An isoleucine on a strand of the target, a bacterial toxin, lay where the framework and all three CDR loops of a 120-residue nanobody converged. All structures and binding effects described here were inferred by computation, and none was measured.

Target sequence: MIVWDEKKNIKLKLERNISFETVSDIILNKQYLDILDNPSRADQNLFVIEVNKYIYAVPFIIDKESNIVLKTIFPSRKLNKKYGGKND

Starting binder sequence: QVQLQESGGGLVQAGGSLRLSCAASGSLSSIDWVGWYRQAPGKEREQVAGIFSNGSTSYADSVKGRFTISRDNDTVYLQMNSLKPEDTAVYYCAALQFTSTYIGAVDNYWGQGTQVTVSS

Folding the sequences together gives this model.
């Protein structure tokens, strides 16, 4: 399963106009750009995704029941420089 | 359908090393993630380490720096160094296959487990 905290999802929708539902669809269609290590959290990885021509990092874990647990979604200028661009 | 078989468990003294293997019944080419879990008596199962098909990895804090996950085409390995008595557990491998929204699920598969015992 792909799962998340719905209170966090509501906050993301209100504050960043992005949702875990959008991320889930990207994952299940294998449309993510990359999966990276998380240097700050060795127990987490990052999906790299593009939404509306902007690059986001999505920290996640795989839990004890083999669920993908999405933690948050944040835009990244560093990743946008690496994976995206205005003329992409 | 994927079947997973663990091997390489056994008895080892503290400070020693073991290498676990997880072999798939077919190629791992269709598998997006393989990971190791462990369950000690009286404890919940916990994830130890995982590896994605692109080589990206993750580790539990309790094993970071001591354990290394790796893969070749057909097998995923867990190299366990500097073993401690608290590493004693049954170790399981698991695999995930991401599927499209049209199918509506992430498929998962589990091995039978291999015992690791670390004596003091």
């Amino acid at each position: 399963m792909i799962v998340w905290d719905e209170k966090k999802n509501i906050k993301l929708k209100l504050e960043r106009n992005i949702s875990f539902e959008t991320v889930s669809d990207i994952i299940l269609n294998k449309q993510y750009l990359d999966i990276l290590d998380n240097p700050s959290r060795a127990d987490q990885n990052l999906f790299v995704i593009e939404v509306n021509k902007y690059i986001y990092a999505v920290p996640f874990i795989i839990d004890k029941e083999s669920n993908i647990v999405l933690k948050t979604i944040f835009p990244s200028r560093k990743l946008n420089k690496k994976y995206g661009g205005k003329n992409d | 359908q994927v079947q997973l078989q663990e091997s390489g468990g056994g008895l080892v003294q503290a400070g020693g090393s073991l290498r676990l293997s997880c072999a798939a019944s077919g190629s791992l080419s269709s598998i997006d993630w393989v990971g190791w879990y462990r369950q000690a008596p009286g404890k919940e199962r916990e994830q130890v380490a995982g590896i994605f098909s692109n080589g990206s990895t993750s580790y539990a804090d309790s094993v970071k720096g001591r354990f290394t996950i790796s893969r070749d085409n057909d097998t995923v390995y867990l190299q366990m160094n500097s073993l401690k008595p608290e590493d004693t557990a049954v170790y399981y491998c698991a695999a995930l296959q991401f599927t499209s929204t049209y199918i509506g699920a992430v498929d998962n598969y589990w091995g039978q487990g291999t015992q690791v015992t670390v004596s003091s």

Numbering is sequential along each chain, with no antibody scheme applied. That isoleucine was the target's Ile62. At the start, the binder's CDR2 lay along the target around Ile35 to Asp37, while CDR3 reached a helix carrying Ile27 and Leu28. Salt bridges joined the binder's Asp32 and Glu44 to the target's Lys30 and Lys64, respectively. Every mutation was made in the binder, on the running best.

## Trial 1: position 56

With serine 56 mutated to alanine, the complex was predicted to be more stable. This CDR2 serine had hydrogen-bonded to the target's Leu36, Asp37 and Asn45. Alanine kept only the packing against Ile35 and Leu36, and the binder's Ser100 lost a backbone bond to the target's Leu28. Lost bonds do not explain a gain, though a small nonpolar group may be cheaper to bury here than a hydroxyl. Ala56 was carried forward.

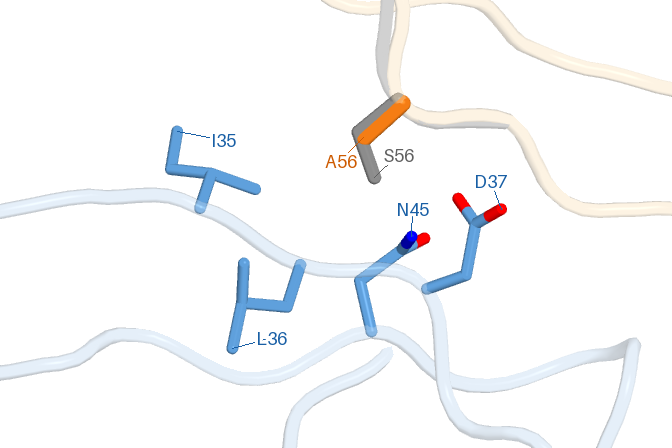
Serine 56 (old side chain, gray) to alanine (new, orange), with the target's Ile35, Leu36, Asp37 and Asn45 in blue. These views use one predicted model apiece and draw its polar contacts as dashes; some don't hold up in repeat predictions, and the text doesn't count them.

## Trial 2: position 105

For alanine 105 to tyrosine, the prediction was that binding stayed about level. Both side chains at this CDR3 position only grazed the target's Leu28, so the ring found no new surface to cover. Alanine stayed.

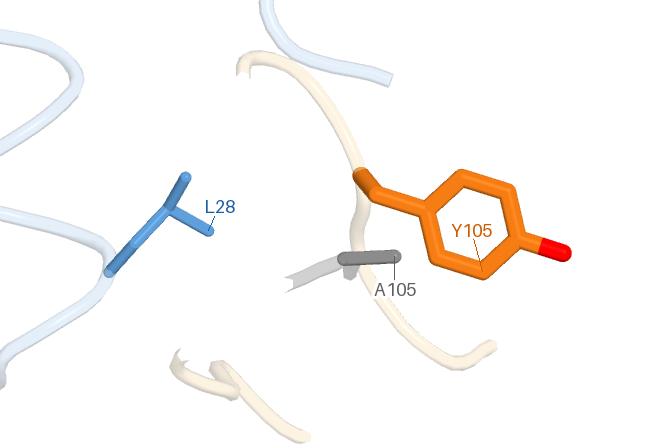
Alanine 105 to tyrosine, with the target's Leu28.

## Trial 3: position 54

Asparagine 54 to aspartate was computed to be strongly unfavorable for binding. In CDR2, the asparagine had hydrogen-bonded to the target's Asp34 and the backbone of Ile35. Aspartate kept the backbone bond but set a negative charge beside Asp34, probably turning an attraction into a repulsion. The binder's Ser58 also came off the target's Asp43. Asparagine was retained.

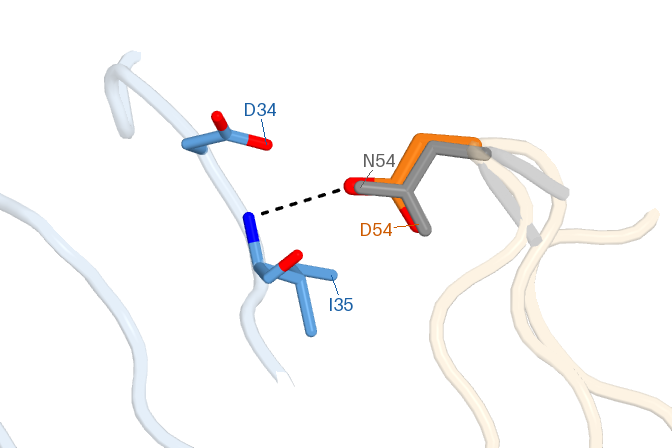
Asparagine 54 to aspartate, with the target's Asp34 and Ile35.

## Trial 4: position 30

Serine 30 to lysine left modelled target engagement comparable to the running best. This CDR1 position merely brushed the target's Lys30 before and after, apparently too loosely for the like charges to matter. The mutation was not kept.

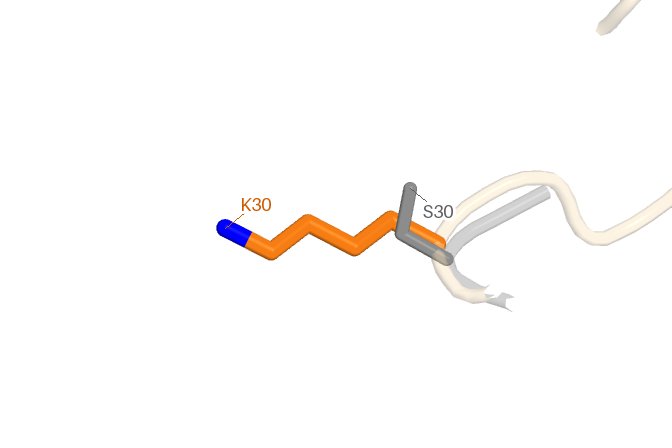
Serine 30 to lysine, with no target residue near enough to draw.

## Trial 5: position 52

The predicted effect of phenylalanine 52 to leucine on binding was severely detrimental. The CDR2 ring had rested against the target's Ile35, Asn45, Phe60 and Ile62. With leucine, the binder could not be placed reliably, which suggested that this largely nonpolar patch needed a broad, flat side chain. Phenylalanine stayed.

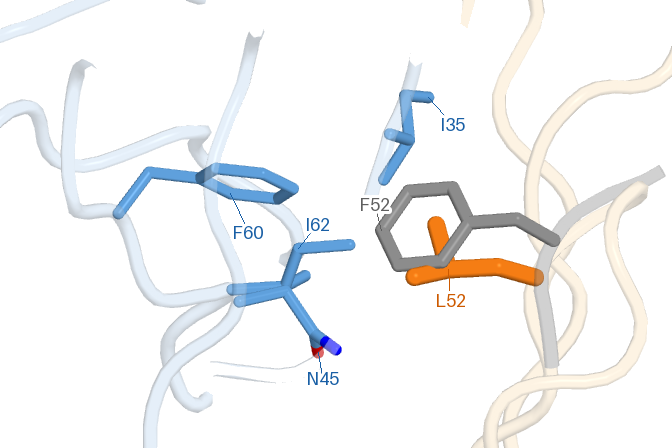
Phenylalanine 52 to leucine, with the target's Ile35, Asn45, Phe60 and Ile62.

## Trial 6: position 30

Once serine 30 became aspartate, the complex was expected to be about as stable as before. Serine had only skimmed the target's Lys30, and aspartate formed no lasting contact despite its complementary charge. Neither charge had registered here, and serine remained.

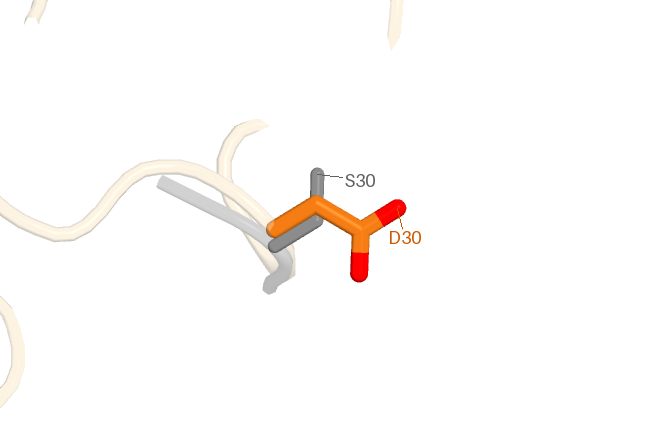
Serine 30 to aspartate, with no target residue within drawing range.

## Trial 7: position 52

For phenylalanine 52 to threonine, predicted binding was sharply down. Of the target residues under the ring, threonine reached only Ile35. The binder's Gln47 gained packing on the target's Ile62, and Ser100 recovered its backbone bond to Leu28, but these did not compensate. As with leucine, a smaller side chain seemed unable to cover the patch, so phenylalanine was kept.

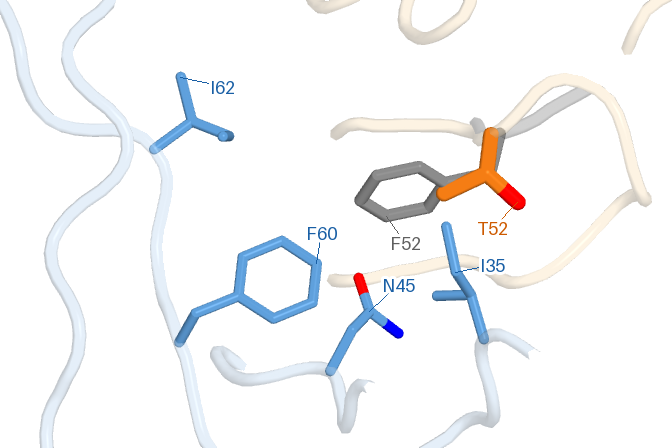
Phenylalanine 52 to threonine, with the target's Ile35, Asn45, Phe60 and Ile62.

## Trial 8: position 104

Glycine 104 to asparagine came out as favorable for modelled binding. The CDR3 glycine had hardly met the target's Leu28. Asparagine made a backbone-to-backbone hydrogen bond with the target's Ile2, packed against Trp4 and hydrogen-bonded to Ser24, plausibly tying the loop to both the N-terminus and the helix. The binder's Ser100 also settled on the target's Leu28, while Leu96 left Ser66. Asn104 joined the running best.

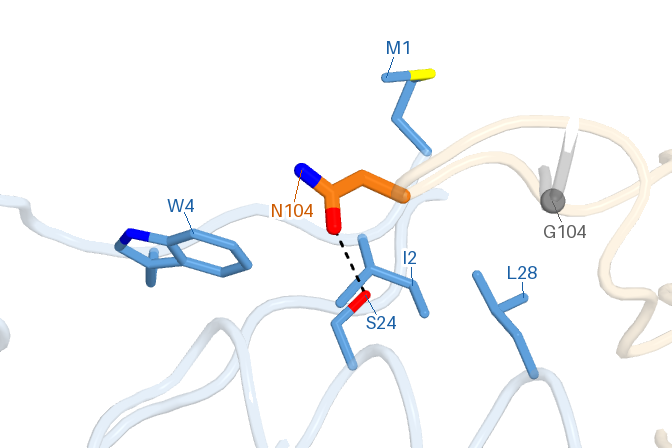
Glycine 104 to asparagine, the old binder laid onto the new pose, with the target's Met1, Ile2, Trp4, Ser24 and Leu28.

## Trial 9: position 56

Alanine 56 to leucine reduced predicted target engagement relative to the running best. Leucine extended the packing from the target's Ile35 and Leu36 to Asp37. However, the binder's Thr57 lost its backbone bonds to the target's Asp37 and Asn45, and Ser58 lost touch with Asp43. The extra bulk probably wedged this stretch of CDR2 away. Alanine stayed.

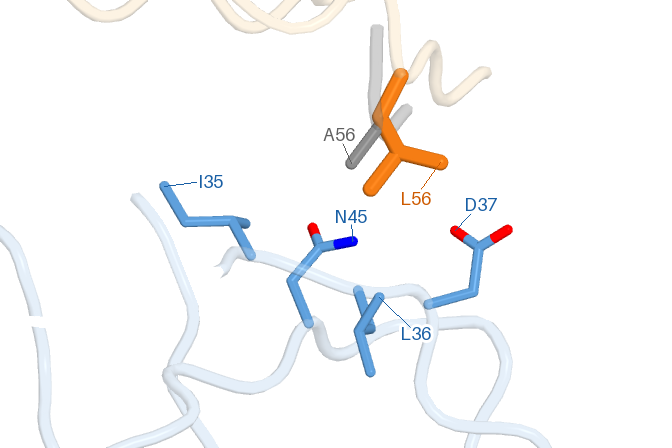
Alanine 56 to leucine, with the target's Ile35, Leu36, Asp37 and Asn45.

## Trial 10: position 100

The computed effect of serine 100 to isoleucine on binding was highly detrimental. Serine had lain against the target's Leu28, whereas isoleucine met Asn29 instead, and the binder's Asn104 lost its hold on Ile2, Trp4 and Ser24. A bulky, branched side chain may have bent CDR3 out of position. Serine was retained.

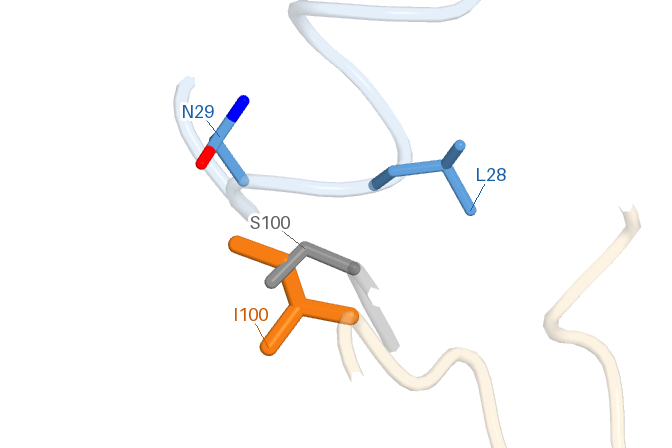
Serine 100 to isoleucine, with the target's Leu28 and Asn29.

## Trial 11: position 106

With valine 106 changed to tyrosine, the modelled complex became more stable. This CDR3 valine had packed only on the target's Ile2. Tyrosine packed against Met1, Ile2, Leu28 and Ile68 and hydrogen-bonded to the backbones of Met1, Ser66 and Ile68. A polar-tipped ring likely suited this mix of greasy side chains and accessible backbone. The binder's Phe98 gained contact with the target's Leu28 and Lys30, although Phe52 left Ile62 and Ser100 left Leu28. Tyr106 was carried forward.

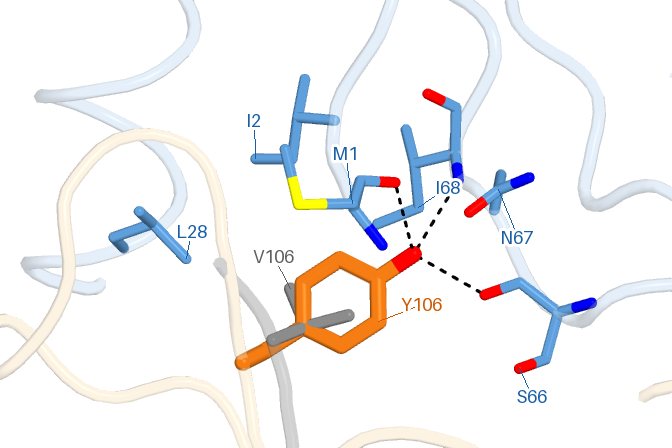
Valine 106 to tyrosine, with the target's Met1, Ile2, Leu28, Ser66, Asn67 and Ile68.

## Trial 12: position 102

For tyrosine 102 to glutamine, expected binding was essentially flat. Either residue at this CDR3 position made only glancing contact with the target's Leu28, so the ring seemed to contribute little. The running best was unchanged.

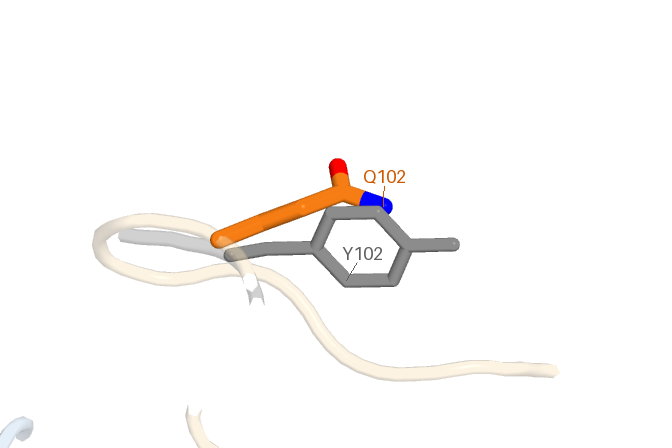
Tyrosine 102 to glutamine, with no target residue close enough to show.

## Trial 13: position 96

Leucine 96 to phenylalanine was predicted to have no appreciable effect on binding. At the base of CDR3, the ring kept leucine's contact with the target's Ile62 and added Ile68. The binder's Phe52 and Gln47 also came to pack on Ile62, but Gln47 lost its hydrogen bond to that residue's backbone. Gains and losses may have cancelled, and leucine stayed.

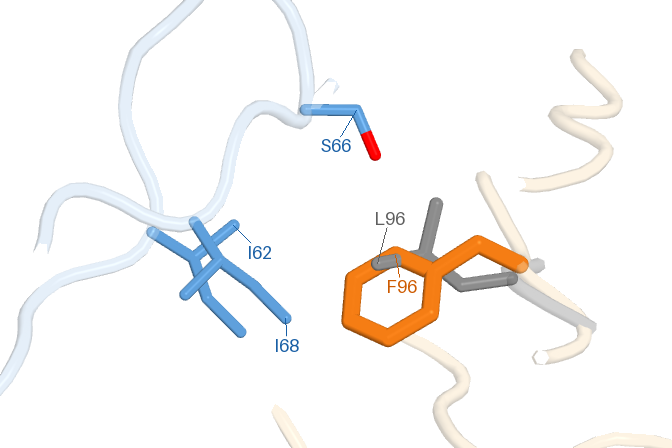
Leucine 96 to phenylalanine, with the target's Ile62, Ser66 and Ile68.

## Trial 14: position 104

Returning asparagine 104 to glycine left computed target engagement far below the running best. The links to the target's Ile2, Trp4 and Ser24 vanished. The binder's Phe98 also lost the target's Leu28 and Lys30, Tyr106 lost its bond to Met1, and the binder's Asp61 approached the like-charged target Asp43. Asparagine appeared to brace its CDR3 neighbors as well as make its own contacts, and it was kept.

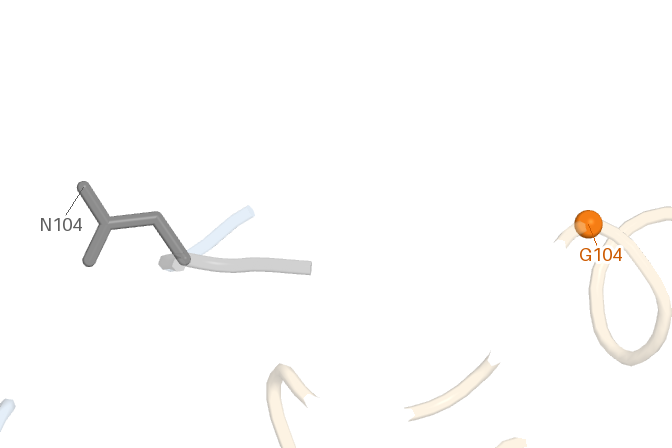
Asparagine 104 to glycine, the old binder laid onto the new pose, with no target residue near enough to draw.

## Trial 15: position 52

Retried alongside Asn104 and Tyr106, phenylalanine 52 to leucine had a severely detrimental effect on predicted binding. The ring had been covering the target's Ile35, Asn45 and Phe60, and leucine again gave no dependable placement. The added CDR3 contacts apparently could not substitute for it. Phenylalanine remained.

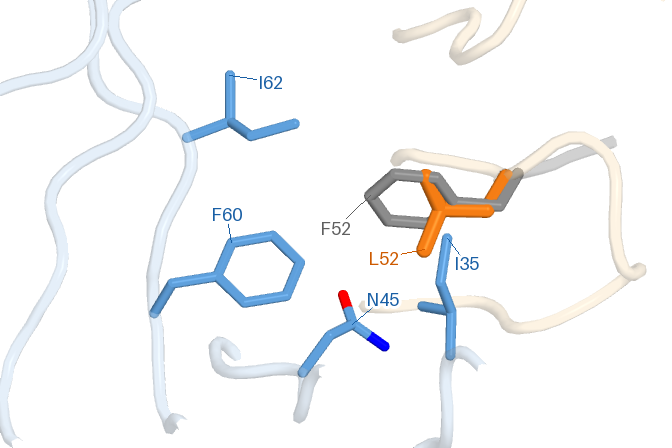
Phenylalanine 52 to leucine, the variant laid onto the earlier design's pose, with the target's Ile35, Asn45, Phe60 and Ile62.

## Trial 16: position 98

With phenylalanine 98 replaced by isoleucine, the complex was predicted to be much less stable. This CDR3 ring had packed against the target's Ile27, Leu28, Lys30, Tyr32 and Ile68, and isoleucine fell short of Tyr32 and Ile68. The binder's Asn104 lost the target's Ile2 and Trp4, and Gln47 lost its bond to Ile62. Scattered new packing did not compensate, suggesting that shape mattered as well as hydrophobicity. Phenylalanine stayed.

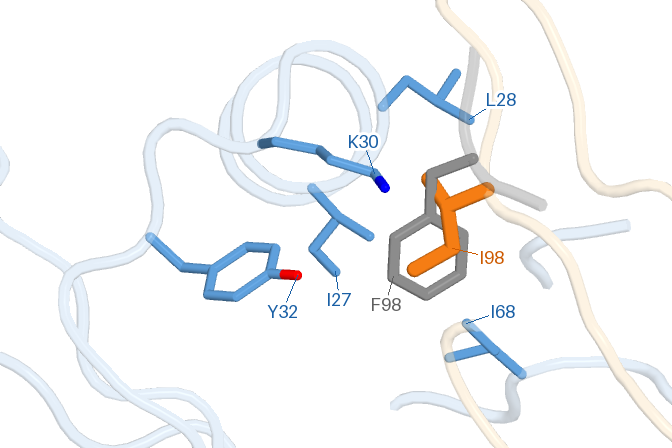
Phenylalanine 98 to isoleucine, with the target's Ile27, Leu28, Lys30, Tyr32 and Ile68.

## Trial 17: position 98

For phenylalanine 98 to lysine, modelled binding was steeply down. No trustworthy arrangement emerged, so the new contacts were unknown. Lysine presumably lacked the ring's breadth and would have brought a positive charge into a mostly nonpolar site beside the target's Lys30. The mutation was dropped.

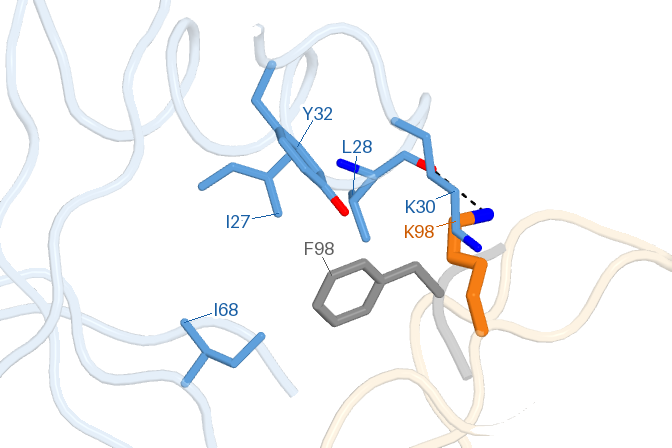
Phenylalanine 98 to lysine, with the target's Ile27, Leu28, Lys30, Tyr32 and Ile68.

## Trial 18: position 106

Tyrosine 106 to leucine was computed to be unfavorable for binding. Leucine still packed on the target's Met1, Ile2 and Ile68, but missed Leu28 and made none of tyrosine's hydrogen bonds. The binder's Phe98 also slipped off the target's Leu28 and Lys30. Like valine, leucine lacked both ring and hydroxyl, so their contributions could not be separated. Tyrosine was retained.

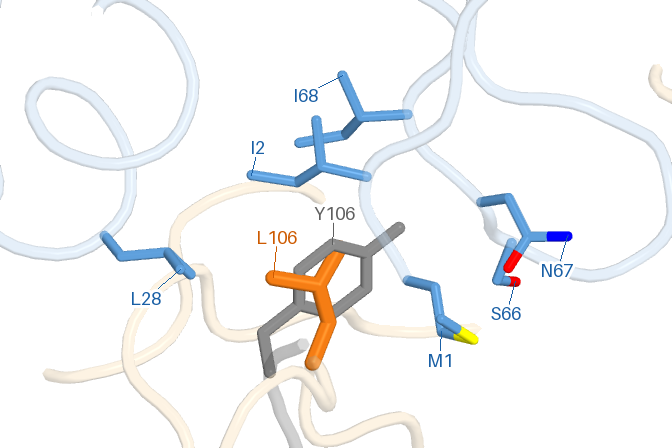
Tyrosine 106 to leucine, with the target's Met1, Ile2, Leu28, Ser66, Asn67 and Ile68.

## The resulting design

The overall best came from trial 11 and combined serine 56 to alanine, glycine 104 to asparagine and valine 106 to tyrosine. It was predicted to bind far better than the start, with a confidently modelled interface.

Final binder sequence: QVQLQESGGGLVQAGGSLRLSCAASGSLSSIDWVGWYRQAPGKEREQVAGIFSNGATSYADSVKGRFTISRDNDTVYLQMNSLKPEDTAVYYCAALQFTSTYINAYDNYWGQGTQVTVSS

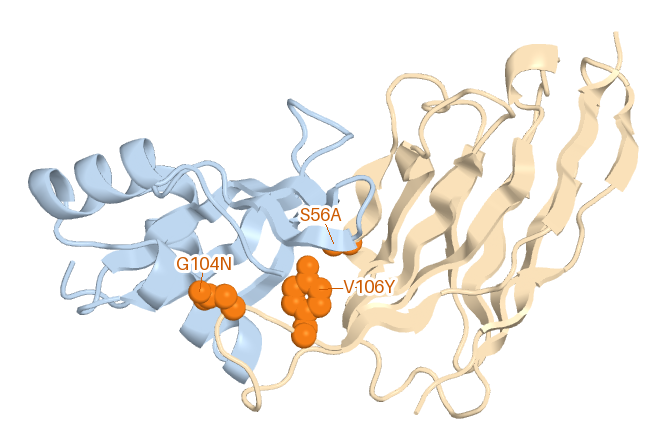
The whole final complex, with the target pale blue, the binder pale orange and the side chains that differ from the start as orange spheres.

## What this target wants

The predictions favored aromatic side chains at three binder positions: Phe52 over the target's Ile35 and Phe60, Phe98 among Ile27, Tyr32 and Ile68, and Tyr106 between the N-terminus and Ile68. They also favored a neutral amide at two others, with Asn54 facing the target's Asp34 and Asn104 bridging Ile2, Trp4 and Ser24. Small residues suited binder positions 56 and 100, where bulk cost neighbors their hydrogen bonds.

Binder positions 30, 96, 102 and 105 tolerated the mutations tried without predicted gain, while the salt bridges from Asp32 and Glu44 persisted untested. The predictions argued against trading any of the three rings for a nonaromatic side chain, placing negative charge beside the target's Asp34, or leaving glycine at binder position 104.